User: What surface does this nanobody cover on its target, a SnoaL-like domain-containing protein from the Terrabacteria group?
Target: MTALDTITRYYDGCSTGDVELMVSTLDADVVHWFLAPNPGSAAVRGGEHLARYWRKVQAMIDARWVVDHCLAGDGEAVIEWTMYWTADGARVATRGAEWFTFSTDGLISEIRSYYQQRPETTELDGFPYAGRGYSVSG
Starting binder: QVQLVESGGGLVQAEGSLRLSCLVSGDIDSYLGMGWYRQAPGKQREFVARILFFGYISYADSVRGRFTISKDNSKKTLYLQMGSLQPEDTAVYYCRLEDDDDYWGQGTQVTVSS

Predicted complex (target, then binder):
């Protein structure tokens, strides 16, 4: 099971609200860090806690995460993601990056999340997303 | 248990300003968003402004450009800065924490005189 395979299963769980699937990819003591200043500011700790957190998020905003790019090696990975979600009846995209660390058992042990606090400005100006193989709808 | 307490309401003249505060107590480990709603006499409660867990801010069309929502995590306080107030903004303003268990404050009265 590659790092990309594990991360893909994790985001599939996030996108479907599947707590068992998410937990199967997470170390029991995983920590998810948010970029400050965010409204919550506290890290989310524990595999089951994090999975239930994303289930609530998915249910609230109809979120779906796509992994657009991944670089992995030596127990770490970095990805670019796009979250598609619903605001006032309109489908919107928020783009970001996350750094992953893995346990010796190949489970996600740490996630560091990096994205703009103002989601309307989360895209690279002038970057040709479609031509570079990134998702442009979801 | 999460508790929300609003303050900062009052009587103000048209074109005036007010800042509402919402103090949050309790553990917020399942937070999805916070916002402001309002209810005028004889009307249903309506959305005013919201900030989501990842920082996205949205406003009702009727207040866009006049109201600003913000949060100070160190003070555990959500704010609504209201400018260019009009009589139509007269309402009880409620703070809401959005998750599976919706939490509401008791509200603060804003009255805008002509």
């Amino acid at each position: 099971m590659t790092a990309l395979d594990t991360i893909t299963r994790y985001y599939d769980g996030c996108s479907t609200g599947d707590v068992e699937l998410m937990v199967s990819t997470l170390d029991a003591d995983v920590v998810h860090w948010f970029l400050a200043p965010n409204p919550g500011s506290a890290a989310v700790r524990g595999g089951e806690h994090l999975a239930r957190y994303w289930r609530k998020v998915q249910a609230m905003i109809d979120a779906r995460w796509v992994v657009d790019h991944c670089l992995a090696g030596d127990g770490e990975a970095v990805i670019e993601w796009t979250m598609y979600w619903t605001a006032d009846g309109a489908r919107v995209a928020t783009r970001g990056a996350e750094w992953f660390t893995f346990s010796t058992d190949g489970l996600i042990s740490e996630i560091r999340s990096y994205y703009q606090q103002r989601p309307e400005t989360t895209e690279l100006d002038g970057f040709p997303y479609a031509g570079r193989g990134y998702s442009v709808s979801g | 248990q999460v508790q929300l307490v609003e303050s900062g309401g009052g009587l103000v003249q048209a074109e005036g300003s007010l800042r509402l505060s919402c103090l949050v107590s309790g553990d917020i480990d399942s937070y999805l968003g916070m916002g402001w709603y309002r209810q005028a006499p004889g009307k249903q409660r309506e959305f005013v402004a919201r900030i989501l867990f990842f920082g996205y801010i949205s406003y009702a069309d009727s207040v866009r450009g006049r109201f600003t929502i913000s949060k100070d995590n160190s003070k555990k306080t959500l704010y609504l800065q209201m400018g260019s107030l009009q009589p139509e903004d007269t309402a009880v303003y409620y703070c809401r924490l959005e998750d599976d268990d919706d939490y509401w404050g008791q509200g603060t009265q804003v009255t805008v005189s002509s």

Reply: It covers a helical stretch, neighbouring strands and loops, rich in aromatic and aliphatic side chains. All structures and binding effects here come from computation, not measurement. Numbering is sequential along each chain, not by antibody convention.

User: Tell me whether changing binder Ser30 to Gly affects binding.

Reply: It doesn't appear to in the predictions. This CDR1 serine only grazes target Tyr53. Glycine forms a backbone hydrogen bond with target Ala43, and binder Asp29 gains a salt bridge to target Arg45, without net benefit.

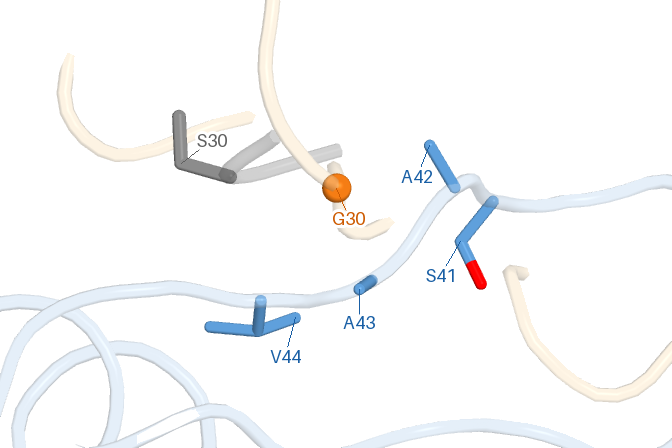
Ser30 to Gly near target Ser41 through Val44, with the old side chain gray, the new residue orange and target residues blue. Throughout, dashed lines are the polar contacts of just the one model drawn; a bond that most other predictions lack is treated as absent in the text.

User: Is the Asp29 to Glu mutant predicted to be the better binder?

Reply: No, predicted comparable. Aspartate rests against target His49, while the longer glutamate keeps the charge but only brushes His49 and Ala43.

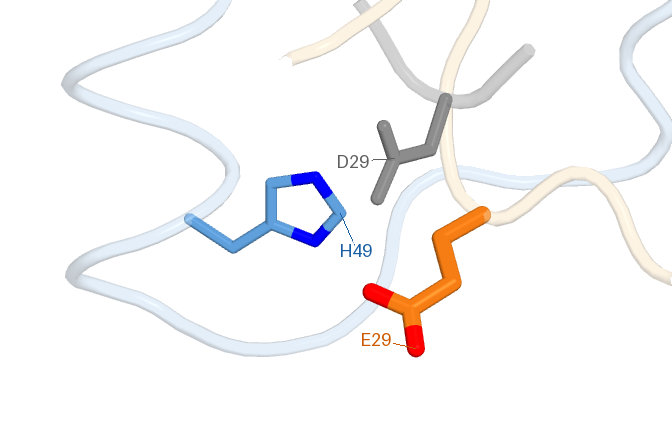
Asp29 to Glu beside target His49.

User: Does Glu98 to Phe with Asp99 to Ser make a stronger binder?

Reply: No, it's expected to bind about as well. In CDR3, Glu98 skims target Met60, and phenylalanine finds no steady partner. Ser99 adds a backbone hydrogen bond to target Lys56, but binder Ile51 loses target Pro39.

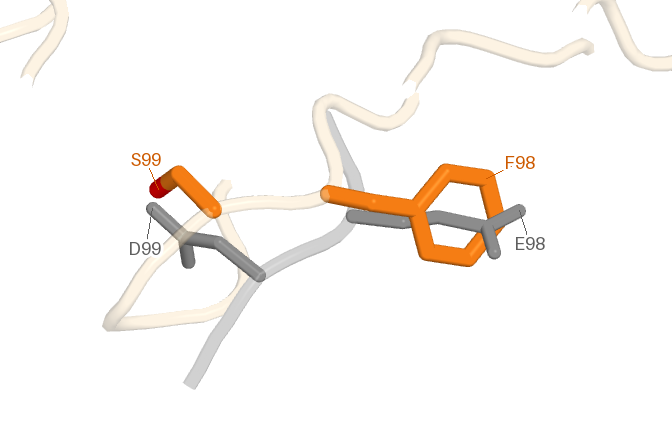
Glu98 to Phe and Asp99 to Ser, with no target residue close enough to draw.

User: Evaluate Asp29 to Glu with Phe53 to Tyr against the baseline.

Reply: It probably matches it, as modelled. Glu29 makes only glancing contact, and either ring at position 53 in CDR2 sits against target Phe34, Tyr53, Trp54 and Val57. The starting design remains the baseline.

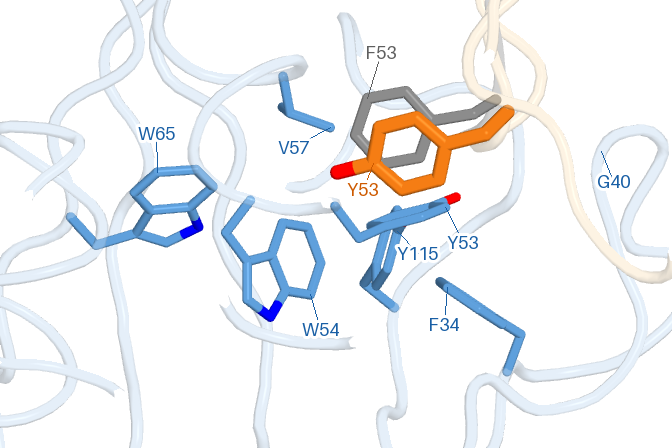
Phe53 to Tyr among target Phe34, Tyr53, Trp54 and Val57.

User: Does Leu32 to Ile affect binding?

Reply: It seems to: predicted binding improves. Leucine lies against target Lys56 and Met60, and isoleucine adds Tyr53 and Val57. Branching nearer the backbone may fit this helix face more snugly. Binder Asp99 also gains a hydrogen bond to target His49. This becomes the baseline.

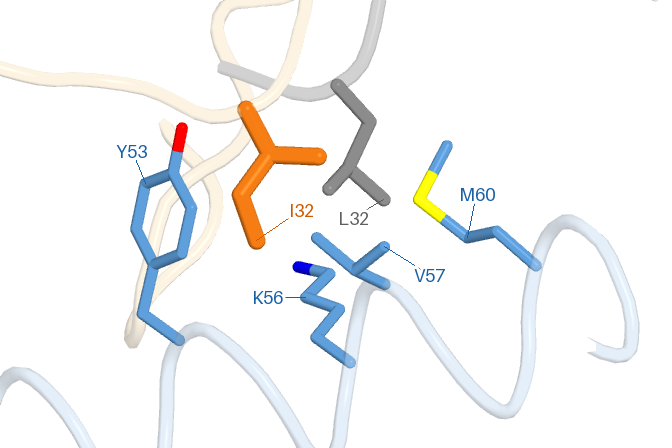
Leu32 to Ile against target Tyr53, Lys56, Val57 and Met60.

User: Is Phe53 to Leu predicted to be better?

Reply: No, predicted worse. Phenylalanine meets target Phe34, Gly40, Trp54 and Val57, while leucine reaches only Tyr53 and Val57. Hydrogen bonds from binder Tyr31 also disappear. A smaller aliphatic side chain probably underfills this aromatic pocket.

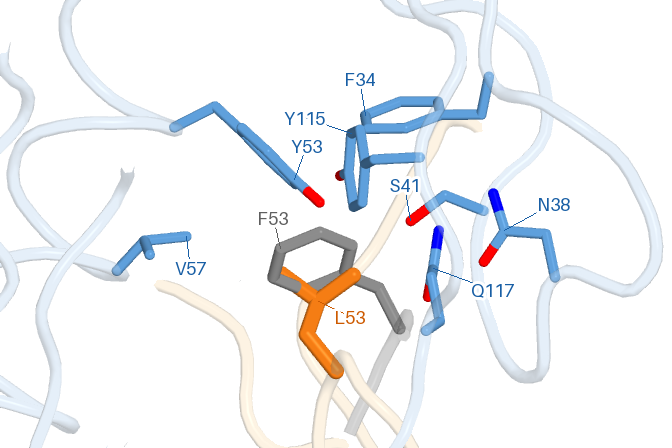
Phe53 to Leu near target Phe34, Tyr53 and Val57.

User: Is the mutant with Tyr31 to Phe and Tyr56 to Leu stronger?

Reply: No, it's expected to be weaker. Without its hydroxyl, residue 31 loses the hydrogen bond to target Pro39's backbone. Leu56 gives up tyrosine's packing against target Trp85 and Ala87 and its hydrogen bonds to Asp88. Either loss could matter.

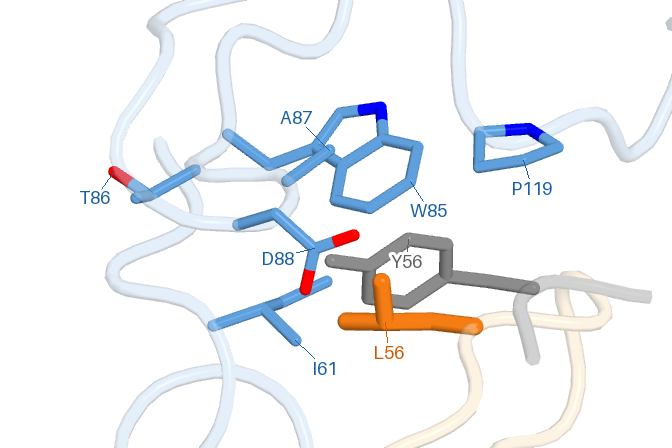
Tyr56 to Leu near target Trp85, Ala87 and Asp88.

User: Evaluate Ser30 to Tyr with Phe54 to Ser.

Reply: It probably falls far below the baseline, with no reliable bound arrangement predicted. Serine removes a ring nestled among target Ile61, Trp85, Tyr115 and Gln117, while Tyr30 adds bulk beside target Val44. Lost packing and crowding are both plausible causes.

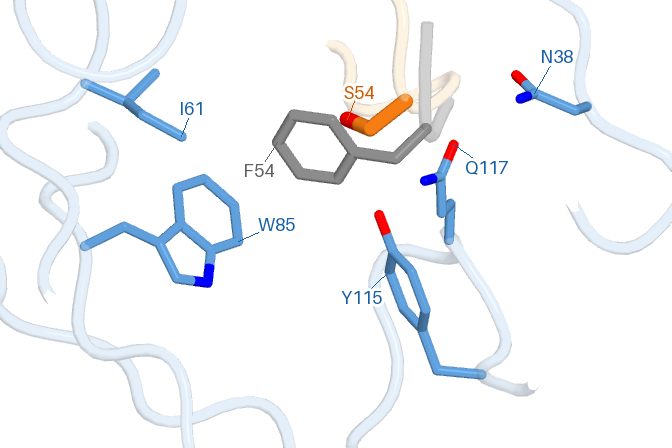
Phe54 to Ser near target Ile61, Trp85, Tyr115 and Gln117.

User: Tell me whether Leu52 to Ile affects binding.

Reply: It doesn't appear to, as computed. Both isomers only graze target Met60 and Ile61, so their shape probably matters little. The baseline stays.

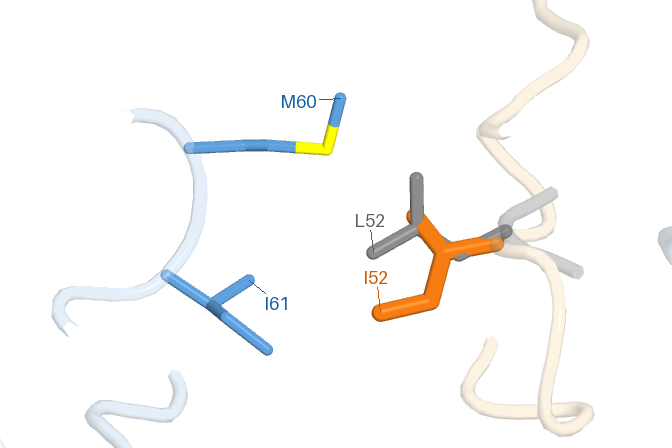
Leu52 to Ile beside target Met60 and Ile61.

User: Is Ser30 to Ala predicted to be the better binder?

Reply: No, predicted comparable. Alanine touches target Val44 as serine does, suggesting the hydroxyl is dispensable. Binder Phe53 loses its backbone hydrogen bond to target Gly40 at no apparent cost.

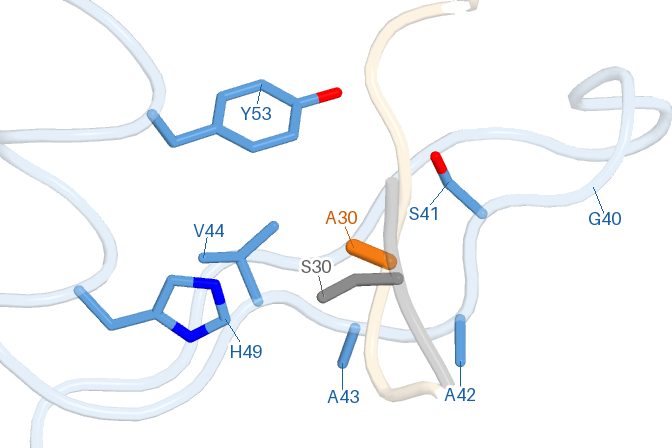
Ser30 to Ala near target Ala43, Val44 and His49.

User: Does Tyr31 to Phe with Leu52 to Lys bind more strongly?

Reply: No, it's predicted to be far weaker, and its placement is uncertain. Phe31 lacks the hydroxyl for target Pro39, and lysine puts a charge near hydrophobic target Met60 and Ile61. The earlier Phe31 mutant keeps a defined position, so lysine is suspect, though untested alone.

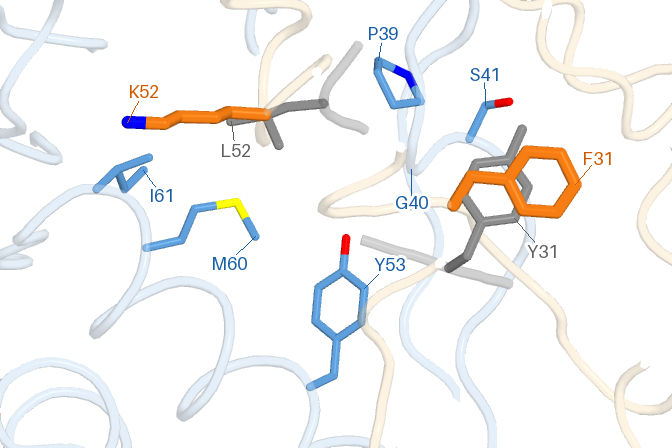
Tyr31 to Phe and Leu52 to Lys near target Pro39, Gly40, Met60 and Ile61.

User: Evaluate Asp100 to Tyr against the baseline.

Reply: The prediction puts them about level. Aspartate lies against target Arg52, and tyrosine adds His49, but the wider contact brings no evident gain.

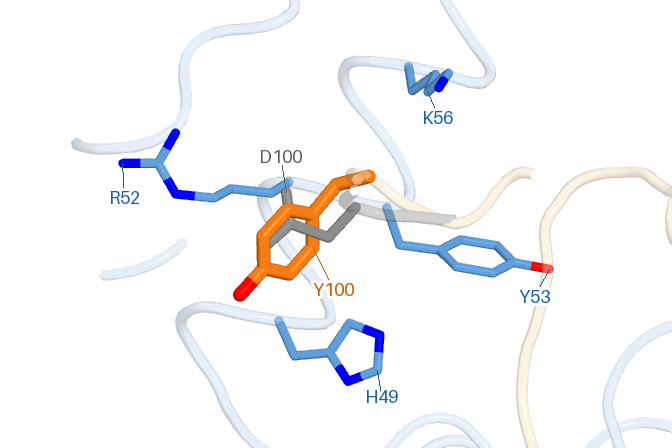
Asp100 to Tyr beside target His49 and Arg52.

User: Do Tyr31 to Asn and Tyr56 to Phe together affect binding?

Reply: They seem to: predicted binding weakens. Asn31 hydrogen-bonds to target Gly40 and Ser41 but loses tyrosine's bonds to Pro39 and Tyr53. Phe56 keeps target Trp85 but loses Ala87 and Asp88. The two effects can't be separated.

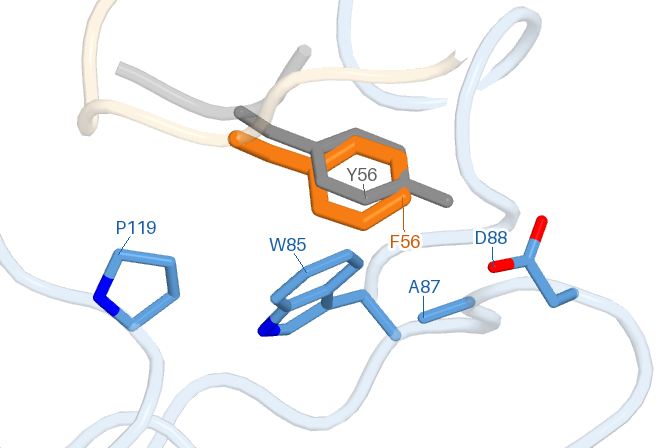
Tyr56 to Phe near target Trp85, Ala87 and Asp88.

User: With Ile32 present, is Asp29 to Glu plus Phe53 to Tyr predicted to be better?

Reply: Yes, predicted better, and both changes join the baseline. Glu29 keeps aspartate's salt bridge to target Arg45 and adds a backbone hydrogen bond with Ala42. Binder Tyr53 retains target Phe34, Trp54 and Val57 but loses Gly40. The same pair is neutral alongside Leu32, so context seems to matter, and neither change earns sole credit.

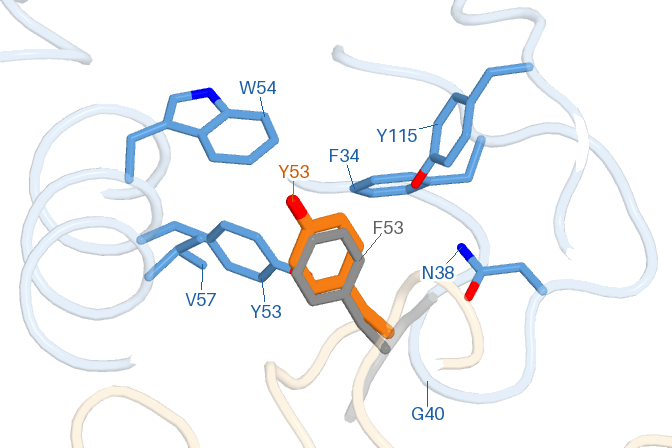
Phe53 to Tyr among target Phe34, Trp54 and Val57.

User: Is the Tyr56 to Leu mutant a stronger binder?

Reply: No, it's expected to be far weaker. Tyrosine spans target Trp85 and Ala87, whereas leucine holds only Trp85. A broad ring probably covers this strand better, though that modest contact loss hardly explains so large a drop.

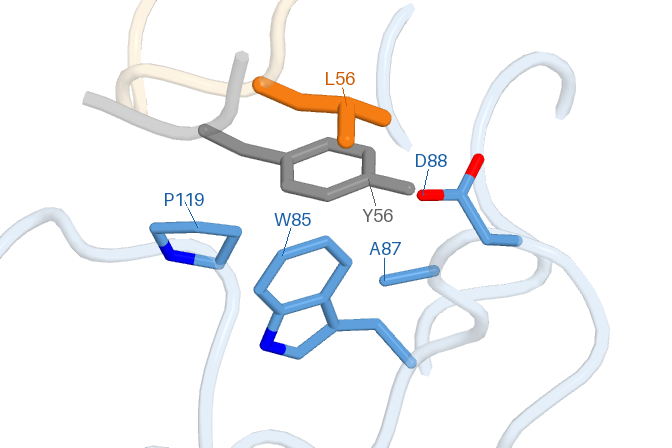
Tyr56 to Leu beside target Trp85, Ala87, Asp88 and Pro119.

User: Evaluate Ser30 to Asn with Tyr53 to Pro.

Reply: It probably underperforms the baseline, and the modelled binder shifts. Asn30 trades target Val44 for hydrogen bonds along Ser41 to Ala43. Proline leaves target Phe34 and Trp54 for Met60 and Ile61, keeping Val57, and binder Tyr31 loses its hold on the target loop. The new polar contacts apparently cannot compensate.

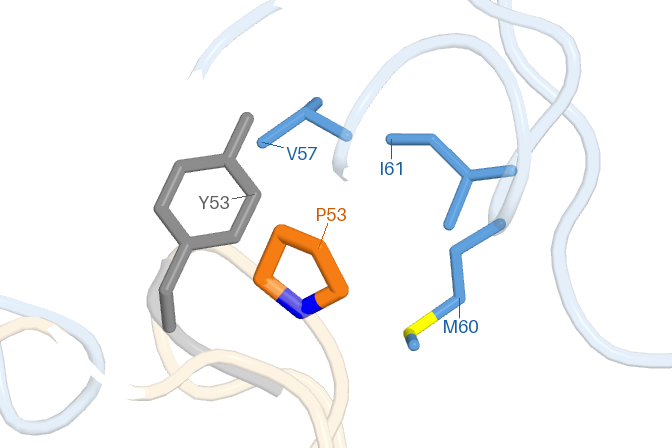
Tyr53 to Pro near target Val57, Met60 and Ile61.

User: Tell me whether Asp99 to Gly affects binding.

Reply: It seems to: predicted binding improves, so glycine is kept. The backbone hydrogen bond to target Lys56 persists. Binder Asp100 gains a hydrogen bond to target His49, and binder Ser30 moves from target Val44 to Tyr53, although the Arg45 salt bridge goes. Glycine's flexibility may let CDR3 settle against the helix.

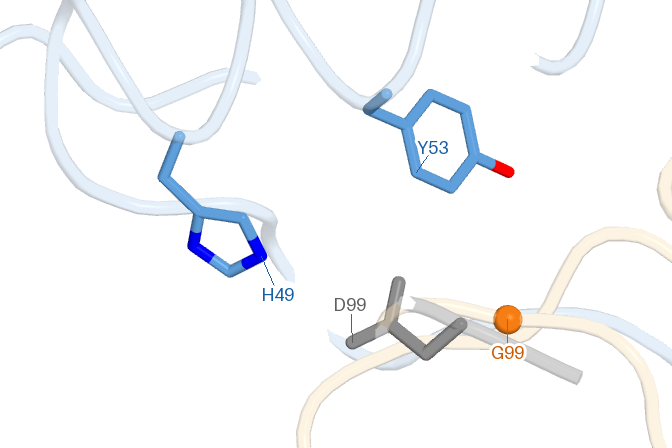
Asp99 to Gly near target His49 and Tyr53.

User: Which design is best overall, and what does this target want?

Reply: The best carries Asp29 to Glu, Leu32 to Ile, Phe53 to Tyr and Asp99 to Gly. It is predicted to bind far better than the start, with moderate confidence in its interface.
Final binder: QVQLVESGGGLVQAEGSLRLSCLVSGDIESYIGMGWYRQAPGKQREFVARILYFGYISYADSVRGRFTISKDNSKKTLYLQMGSLQPEDTAVYYCRLEGDDDYWGQGTQVTVSS

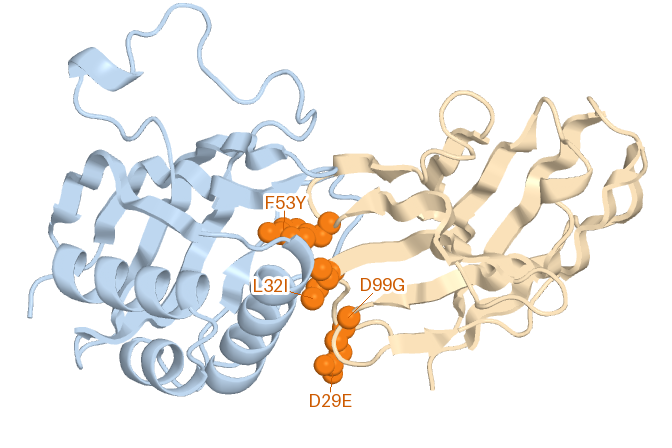
The final complex, with the target pale blue, the binder pale orange and side chains that differ from the start as orange spheres.

The predictions favor isoleucine at binder position 32 against the target helix, an aromatic ring at 53 beside target Phe34 and Trp54, and tyrosine at 56 across target Trp85 and Ala87. Binder Phe54 in its hydrophobic patch and Tyr31 on the target's Pro39 loop look worth keeping, though the evidence comes from paired changes. Glycine is favored at binder position 99, glutamate at 29 helps only in combination, and small residues suffice at 30. The predictions argue against shrinking the interface aromatics and, more tentatively, against bulk at 30 or lysine at 52.